A tyrosine, set in a helix beside a patch of leucines, marked the site on the target, a bacterial adenosylcobinamide kinase. The binder was an 80-residue miniprotein of two helices joined by a loop. All structures were predicted, and every outcome was computed from their interfaces rather than measured.

Target sequence: MITLVIGGIRSGKSRFACQIAKEKNKQVVYIATCVPLDDETVERVEKHRASRPKEWLVIEEPVDVAKVLLTISEDSVILIECLTLWVSNLLLEEKGYEDVSRRVGELVAVLSGINNDVIVVSNEVGLGGISPNKLARVFTDIMGETSQLIGSVAEEVYTVTAGIPIRIK

Starting binder: NEADERLERRLIRARKGLQRLLRPAAQGFQRAKYGDDGEDVAQIELFHLQRMHAIMAELVPVMKQLDEVRARMRAARAAQ

Predicted complex (target, then binder):
Amino acid sequence: MITLVIGGIRSGKSRFACQIAKEKNKQVVYIATCVPLDDETVERVEKHRASRPKEWLVIEEPVDVAKVLLTISEDSVILIECLTLWVSNLLLEEKGYEDVSRRVGELVAVLSGINNDVIVVSNEVGLGGISPNKLARVFTDIMGETSQLIGSVAEEVYTVTAGIPIRIK
Amino acid sequence: NEADERLERRLIRARKGLQRLLRPAAQGFQRAKYGDDGEDVAQIELFHLQRMHAIMAELVPVMKQLDEVRARMRAARAAQ
């Protein structure tokens, strides 16, 4: 079962995503889409944030999330945090937009085919005082397309505002 | 043709310039997101996220235009 959770900074989206994952009562695999920078950064990433249980397995994968998903046991719950950083990593690694689109399509195809419960966390776009017209027009091209594709295969989609999850699918 | 070749070179420079700006914003975001709690961690995370969004908003159209120019140049070579 695929769940997409969308929200801004301090919305409570990560807490809600963690709550959903815990409620499955299975082993949780947390995929962090971070890029290892140095030894100190690696140690900080391995150190769990307060809202994440220390017993969860952590995998750091900035780009090949689809490949990692295929390696995880079917009886695990998967929590992917976050879609925004992942798309940023693709834009840094690829020379053309077609390659970014292909990678997004690969993730969607894997999500459609696996039996795991998967929770995908994404940051809300452009609500912190940035001009809505410019940001909505341009950023909708990639984050909007990615969210629509993930939302199309997700059974549940939540928006989290002020700590309150609202199911919109 | 020569106009498309000049446009491609300009678009490659713009893409690379935007990627150079995106990288430190993404690094700052992930350090705040996955690092230890600090006094201003949430505000630092938001600052970098907003920079990432602004840079990505400019980068995506550049990459799309680059794909289009390269497609036109390939079609022109095939027709020659």

The binder's first helix ran from the target's Lys95 and Leu92 toward Cys34 and Glu81, and its second returned past Ile9 and Val125 to Tyr97. This design served as the current lead, and each candidate was built on, and compared with, the lead of the moment.

The first candidate carried Leu22Ile, in the binder's first helix, where leucine packed against the target's Leu92. The edit was expected to lower affinity sharply and was dropped. Isoleucine only grazed the target's Ser88 and Leu91, and the binder's neighboring Arg23 also lost Leu92. Isoleucine is as hydrophobic as leucine but branches nearer the backbone, so shape was the likely problem.

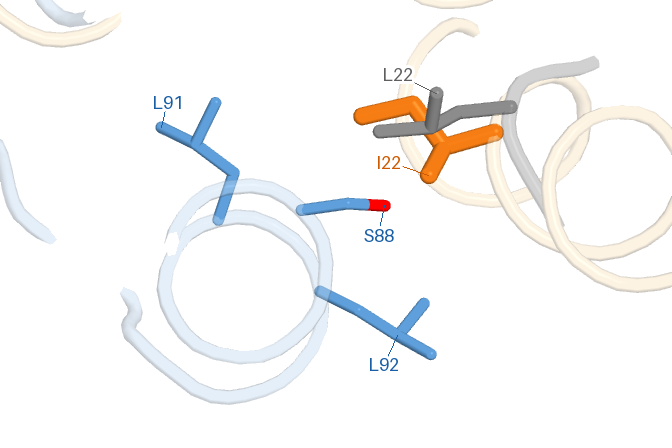
Leu22Ile beside the target's Ser88, Leu91 and Leu92, with the old side chain gray, the new one orange and target residues blue. Here and below, any dashes link polar atoms that lie close in one sampled model; some don't hold up in repeat predictions, and the text doesn't count them.

Met52Ile replaced a second-helix methionine that lightly brushed the target's Thr84, Leu85 and Ser88. It was predicted to be neutral for binding and was not kept. Isoleucine retained only a faint touch on Thr84, suggesting that little depended on this side chain.

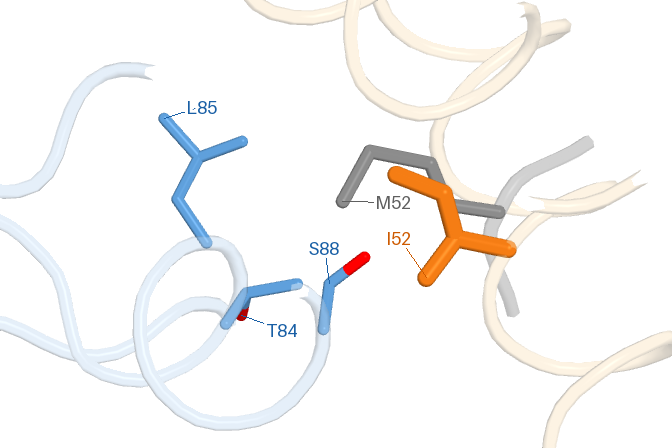
Met52Ile with the target's Thr84, Leu85 and Ser88.

Asp36Glu/Glu45Asn/Leu49Ile/Val60Ala altered the loop and second helix. Asp36 had formed a salt bridge with the target's Lys47, Glu45 had lain against Ile9, Leu49 against Ile9 and Asn123, and Val60 against Leu91, Tyr97 and Ile142. With these edits in place, the modelled target was engaged far worse than by the current lead, which stood. Glu36 lost the bridge, Asn45 kept Ile9, Ile49 traded Asn123 for Glu124 and Val125, and Ala60 fell short of Leu91. Thinner hydrophobic packing may have contributed, but no edit was isolated.

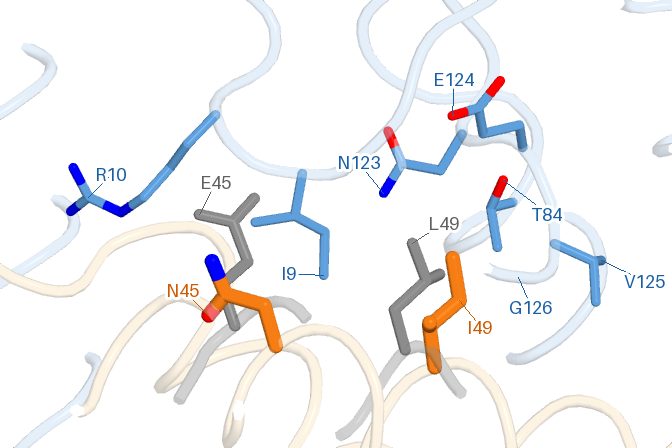
Leu49Ile and Glu45Asn near the target's Ile9, Asn123, Glu124 and Val125.

Glu58Gln removed a charge from a second-helix position that had no lasting contact with the target. It seemed to leave predicted affinity intact and was set aside. Glutamine found no partner either, which probably explained the indifference.

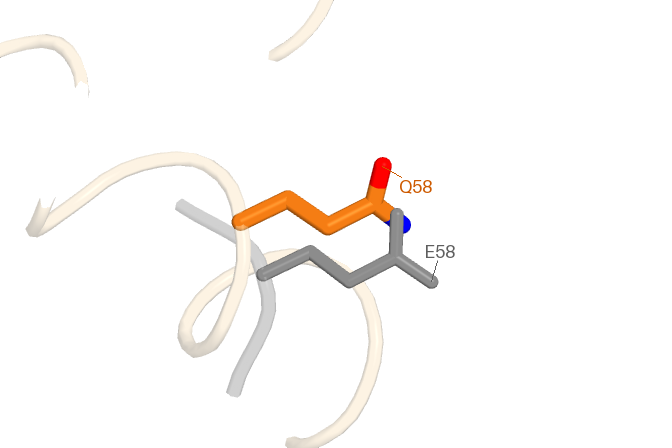
Glu58Gln, with no target residue near enough to be drawn.

Next came Asp36Phe/Ala42Phe/Leu49Ile/Asp67Thr. Besides the contacts of Asp36 and Leu49 described above, Ala42 had rested on the target's Arg10, while Asp67 had packed on Gly96 and Tyr97 and hydrogen-bonded to the backbone of Tyr97 and Glu98. Placed in the current lead, the set seemed unfavorable to predicted binding and was discarded. Phe36 met the target's Glu46, Phe42 covered Ile9 and Arg10, and Ile49 touched Ile9 and Thr84. Thr67 kept only a hydrogen bond to Glu98. Losing the aspartate's backbone bonds may have outweighed relief from its like charge with Glu98, although Leu49Ile, now seen in two poorer candidates, was also suspect.

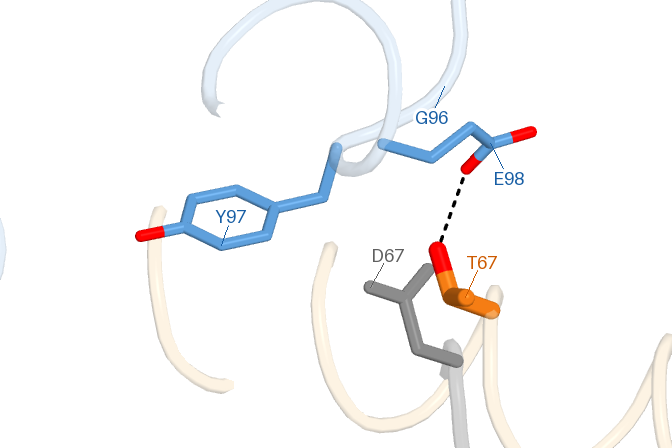
Asp67Thr with the target's Gly96, Tyr97 and Glu98.

In Arg10Glu/His48Ser/His53Asn/Ile55Val, the only replaced binder residue in steady contact was His53, which lay in the second helix against the target's Val125. The combination was expected to preserve affinity and was not adopted. Asn53 barely reached Val125 and Thr140, and the other new residues stayed clear of the target. Either the histidine contributed little, or gains elsewhere, such as a salt bridge from the binder's Arg23 to the target's Glu93, compensated.

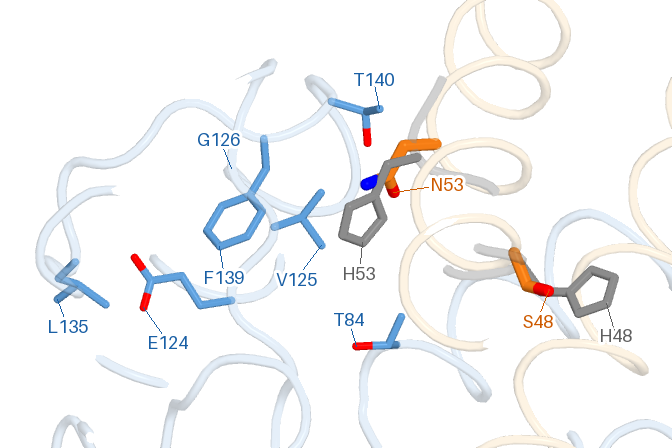
His53Asn and His48Ser near the target's Val125, Phe139 and Thr140.

Leu46Phe enlarged a second-helix residue that leaned on the target's Ile9. It was computed to be neutral for binding, and leucine was retained. Phenylalanine leaned on the same residue, so the ring apparently fitted without finding more surface to cover.

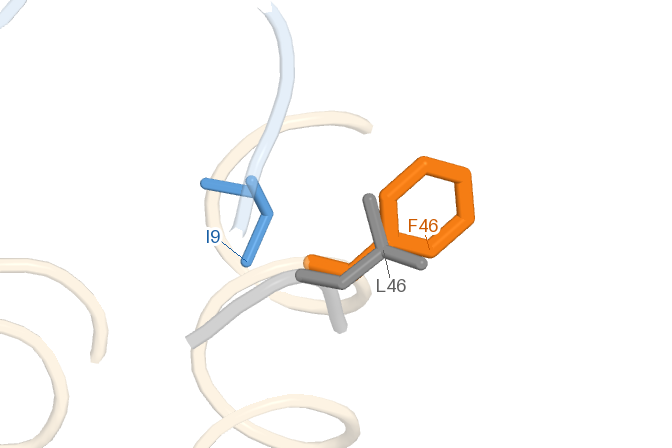
Leu46Phe against the target's Ile9.

Ala26Pro/Phe29Tyr/Ala57Leu/Pro61Glu changed both helices. Ala26 had skimmed the target's Leu85, Ser88 and Leu92, Phe29 had packed on Cys82 and Leu85, Ala57 had met Val138, and Pro61 had no persistent partner. With this set, predicted engagement was far worse than in the current lead, and the edits were abandoned. The binder could not be placed reliably, so no new contacts could be read. Proline may have distorted the first helix, or leucine may have crowded a space suited to alanine.

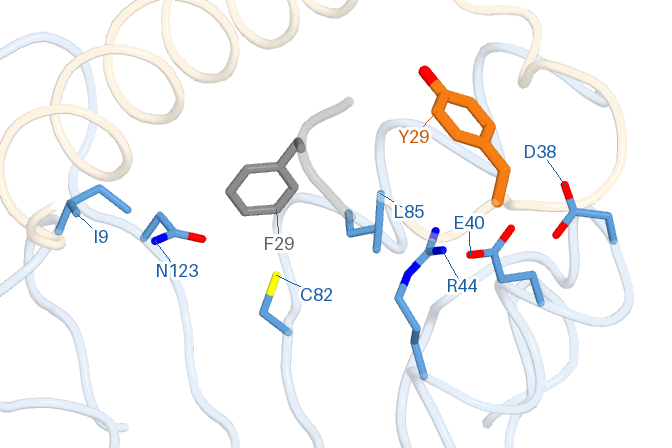
Phe29Tyr, with the variant laid onto the earlier design's pose, near the target's Cys82, Leu85 and Asn123.

Phe29Tyr was then tried alone, adding a hydroxyl to the ring that faced the target's Cys82 and Leu85. It seemed to leave modelled affinity unchanged and was not carried forward. Tyrosine kept Leu85 and exchanged Cys82 for a hydrogen bond to Asn123, apparently an even trade. This edit alone therefore could not account for the preceding loss.

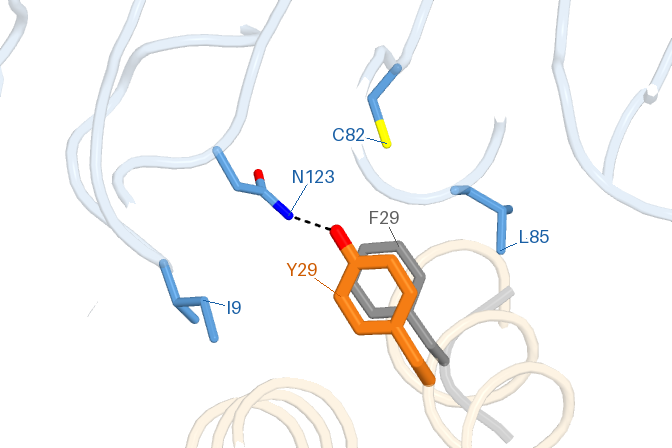
Phe29Tyr among the target's Ile9, Cys82, Leu85 and Asn123.

Arg15Gln/Lys33Arg/Gln50Ser/Met63Phe followed. In the first helix, Arg15 had hydrogen-bonded to the backbone of the target's Lys95, and Lys33 had paired with Glu81. In the second, Gln50 had bonded to the Gly128 backbone and touched Ile130, and Met63 had covered Leu91, Gly96 and Tyr97. These edits appeared strongly unfavorable to predicted binding and were rejected. Arg33 kept the salt bridge and Phe63 extended to Glu94 and Val100, but Gln15 and Ser50 lost their hydrogen bonds. The shorter side chains plausibly could not reach the target's backbone, though the cost could not be apportioned.

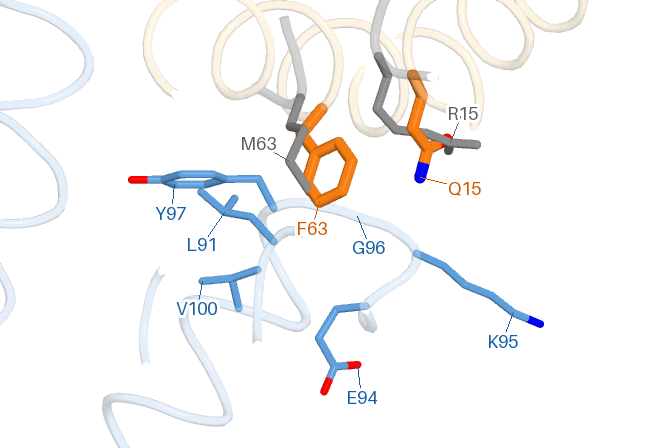
Met63Phe and Arg15Gln near the target's Leu91, Lys95, Tyr97 and Val100.

Asp36Pro replaced the loop aspartate that paired with the target's Lys47. It was expected to raise affinity, and this candidate became the current lead. Proline gave up the salt bridge and only brushed the target's Arg44 and His48, so contacts did not explain the gain. Its ring may have steadied the turn between the helices, as glutamate and phenylalanine at this position would not have.

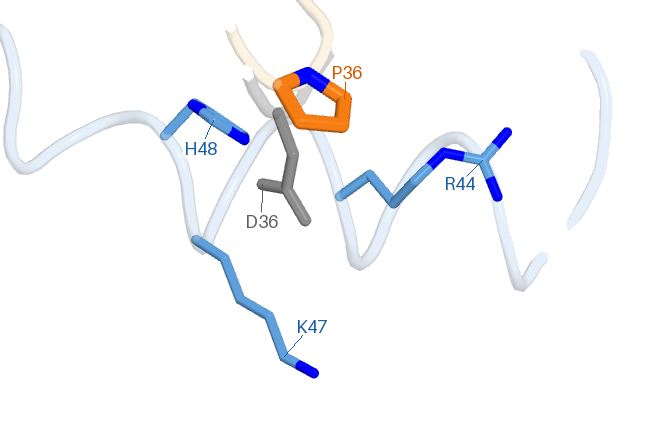
Asp36Pro with the target's Arg44, Lys47 and His48.

Pro24Gly/Gly38Asp/His53Arg/Arg70Tyr was added to that design. Pro24, in the first helix, and Gly38, in the loop, had no stable contacts. His53 had packed on the target's Val125 and Phe139, and Arg70 had grazed Lys95. The set was predicted to be favorable for binding, and the whole of it entered the current lead. Arg53 lay along Val125 and Met143 and formed a salt bridge with Asp141, Asp38 approached Arg10, and Gly24 and Tyr70 stayed off the target. Arginine's long stem and charged tip suited this mixed surface, but the gain could be credited only to the group.

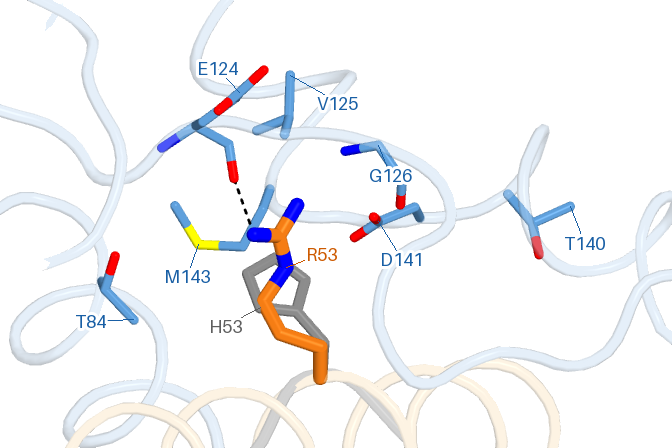
His53Arg with the target's Val125, Asp141 and Met143.

Val41Asn made a second-helix residue polar where it had no regular contact with the target. With asparagine in place, the target was predicted to be engaged about as well as by the current lead, which was kept. Asn41 merely skimmed the target's Arg44, consistent with a peripheral position.

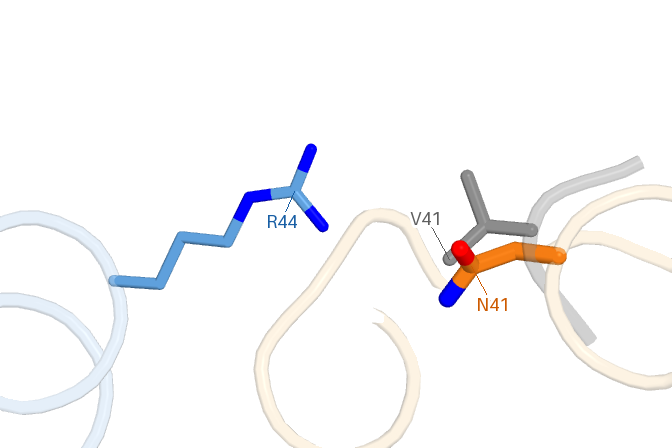
Val41Asn near the target's Arg44.

Gln27His changed a first-helix residue that by now rested on the target's Leu37. It seemed to leave computed affinity intact and was passed over. Histidine kept Leu37 and added a hydrogen bond to the target's Asp38, while the binder's Glu58 lost a salt bridge to the target's Arg137. Such polar exchanges may have cancelled, or each counted for little.

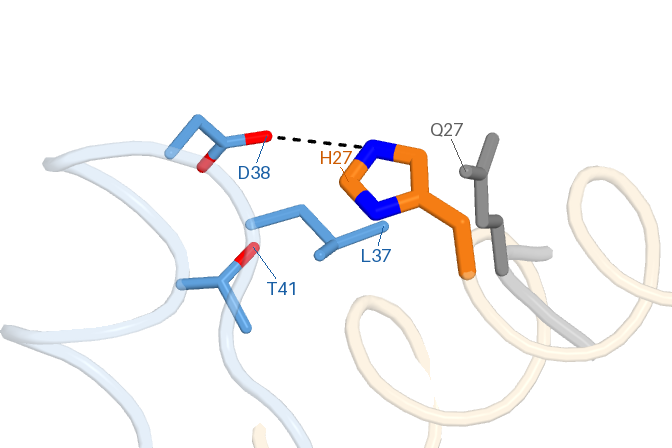
Gln27His with the target's Leu37, Asp38 and Thr41.

Gln30Ile/Asp37Glu/Ala42Gln/Arg53His spanned both helices and the loop. Gln30 had packed on the target's Cys34 and Val35 and hydrogen-bonded to the latter's backbone, Asp37 had paired with Arg10, Ala42 had touched Arg10, and Arg53 had bridged to Asp141. In the current lead, the set seemed inconsequential for predicted binding and was not retained. Ile30 packed on Cys34, Thr41 and Leu85, Gln42 stayed on Arg10, and both Glu37 and His53 lacked the salt bridges. New packing may have offset these losses, but the result cautioned against crediting Arg53 for the earlier gain.

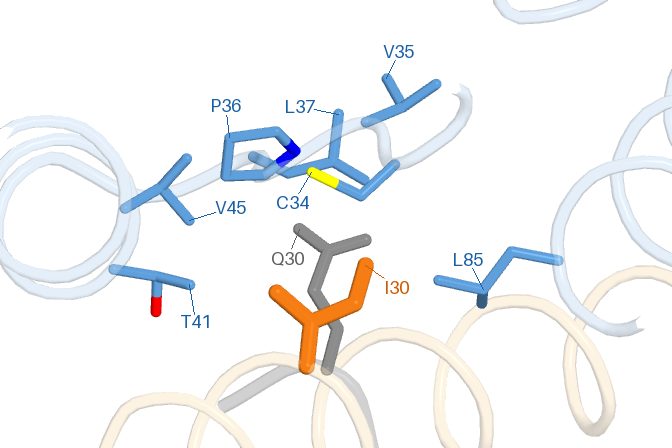
Gln30Ile among the target's Cys34, Val35, Thr41 and Leu85.

The best design overall carried Pro24Gly/Asp36Pro/Gly38Asp/His53Arg/Arg70Tyr. It was predicted to bind better than the starting binder, with a confidently modelled interface.

Final binder: NEADERLERRLIRARKGLQRLLRGAAQGFQRAKYGPDDEDVAQIELFHLQRMRAIMAELVPVMKQLDEVYARMRAARAAQ

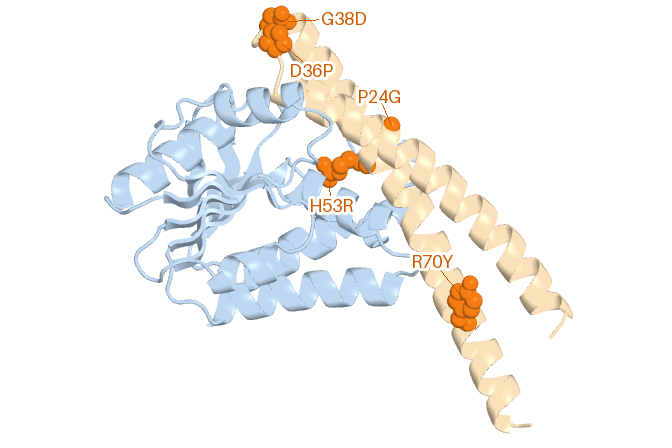
The final complex, with the target pale blue, the binder pale orange and side chains differing from the start as orange spheres.

The predictions favored close hydrophobic coverage of the target's Leu91, Leu92, Tyr97 and Ile142, supplied by the binder's Leu22, Met56, Val60 and Met63, with leucine clearly preferred over isoleucine at 22. Either phenylalanine or tyrosine at binder position 29 suited the target's Leu85, and leucine or phenylalanine at 46 suited Ile9. The better designs kept polar side chains able to reach the target's backbone at binder positions 15, 19 and 67, and a positive charge at 33 facing Glu81, although none of these was tested alone. Proline was favored at loop position 36, even at the price of a salt bridge, while 53 accepted arginine or histidine against the target's Val125. Beyond Leu22Ile, the changes to avoid were implicated only in groups: shortening binder residues 15, 50 or 60, replacing Asp67, placing isoleucine at 49, and introducing proline at 26 or bulk at 57.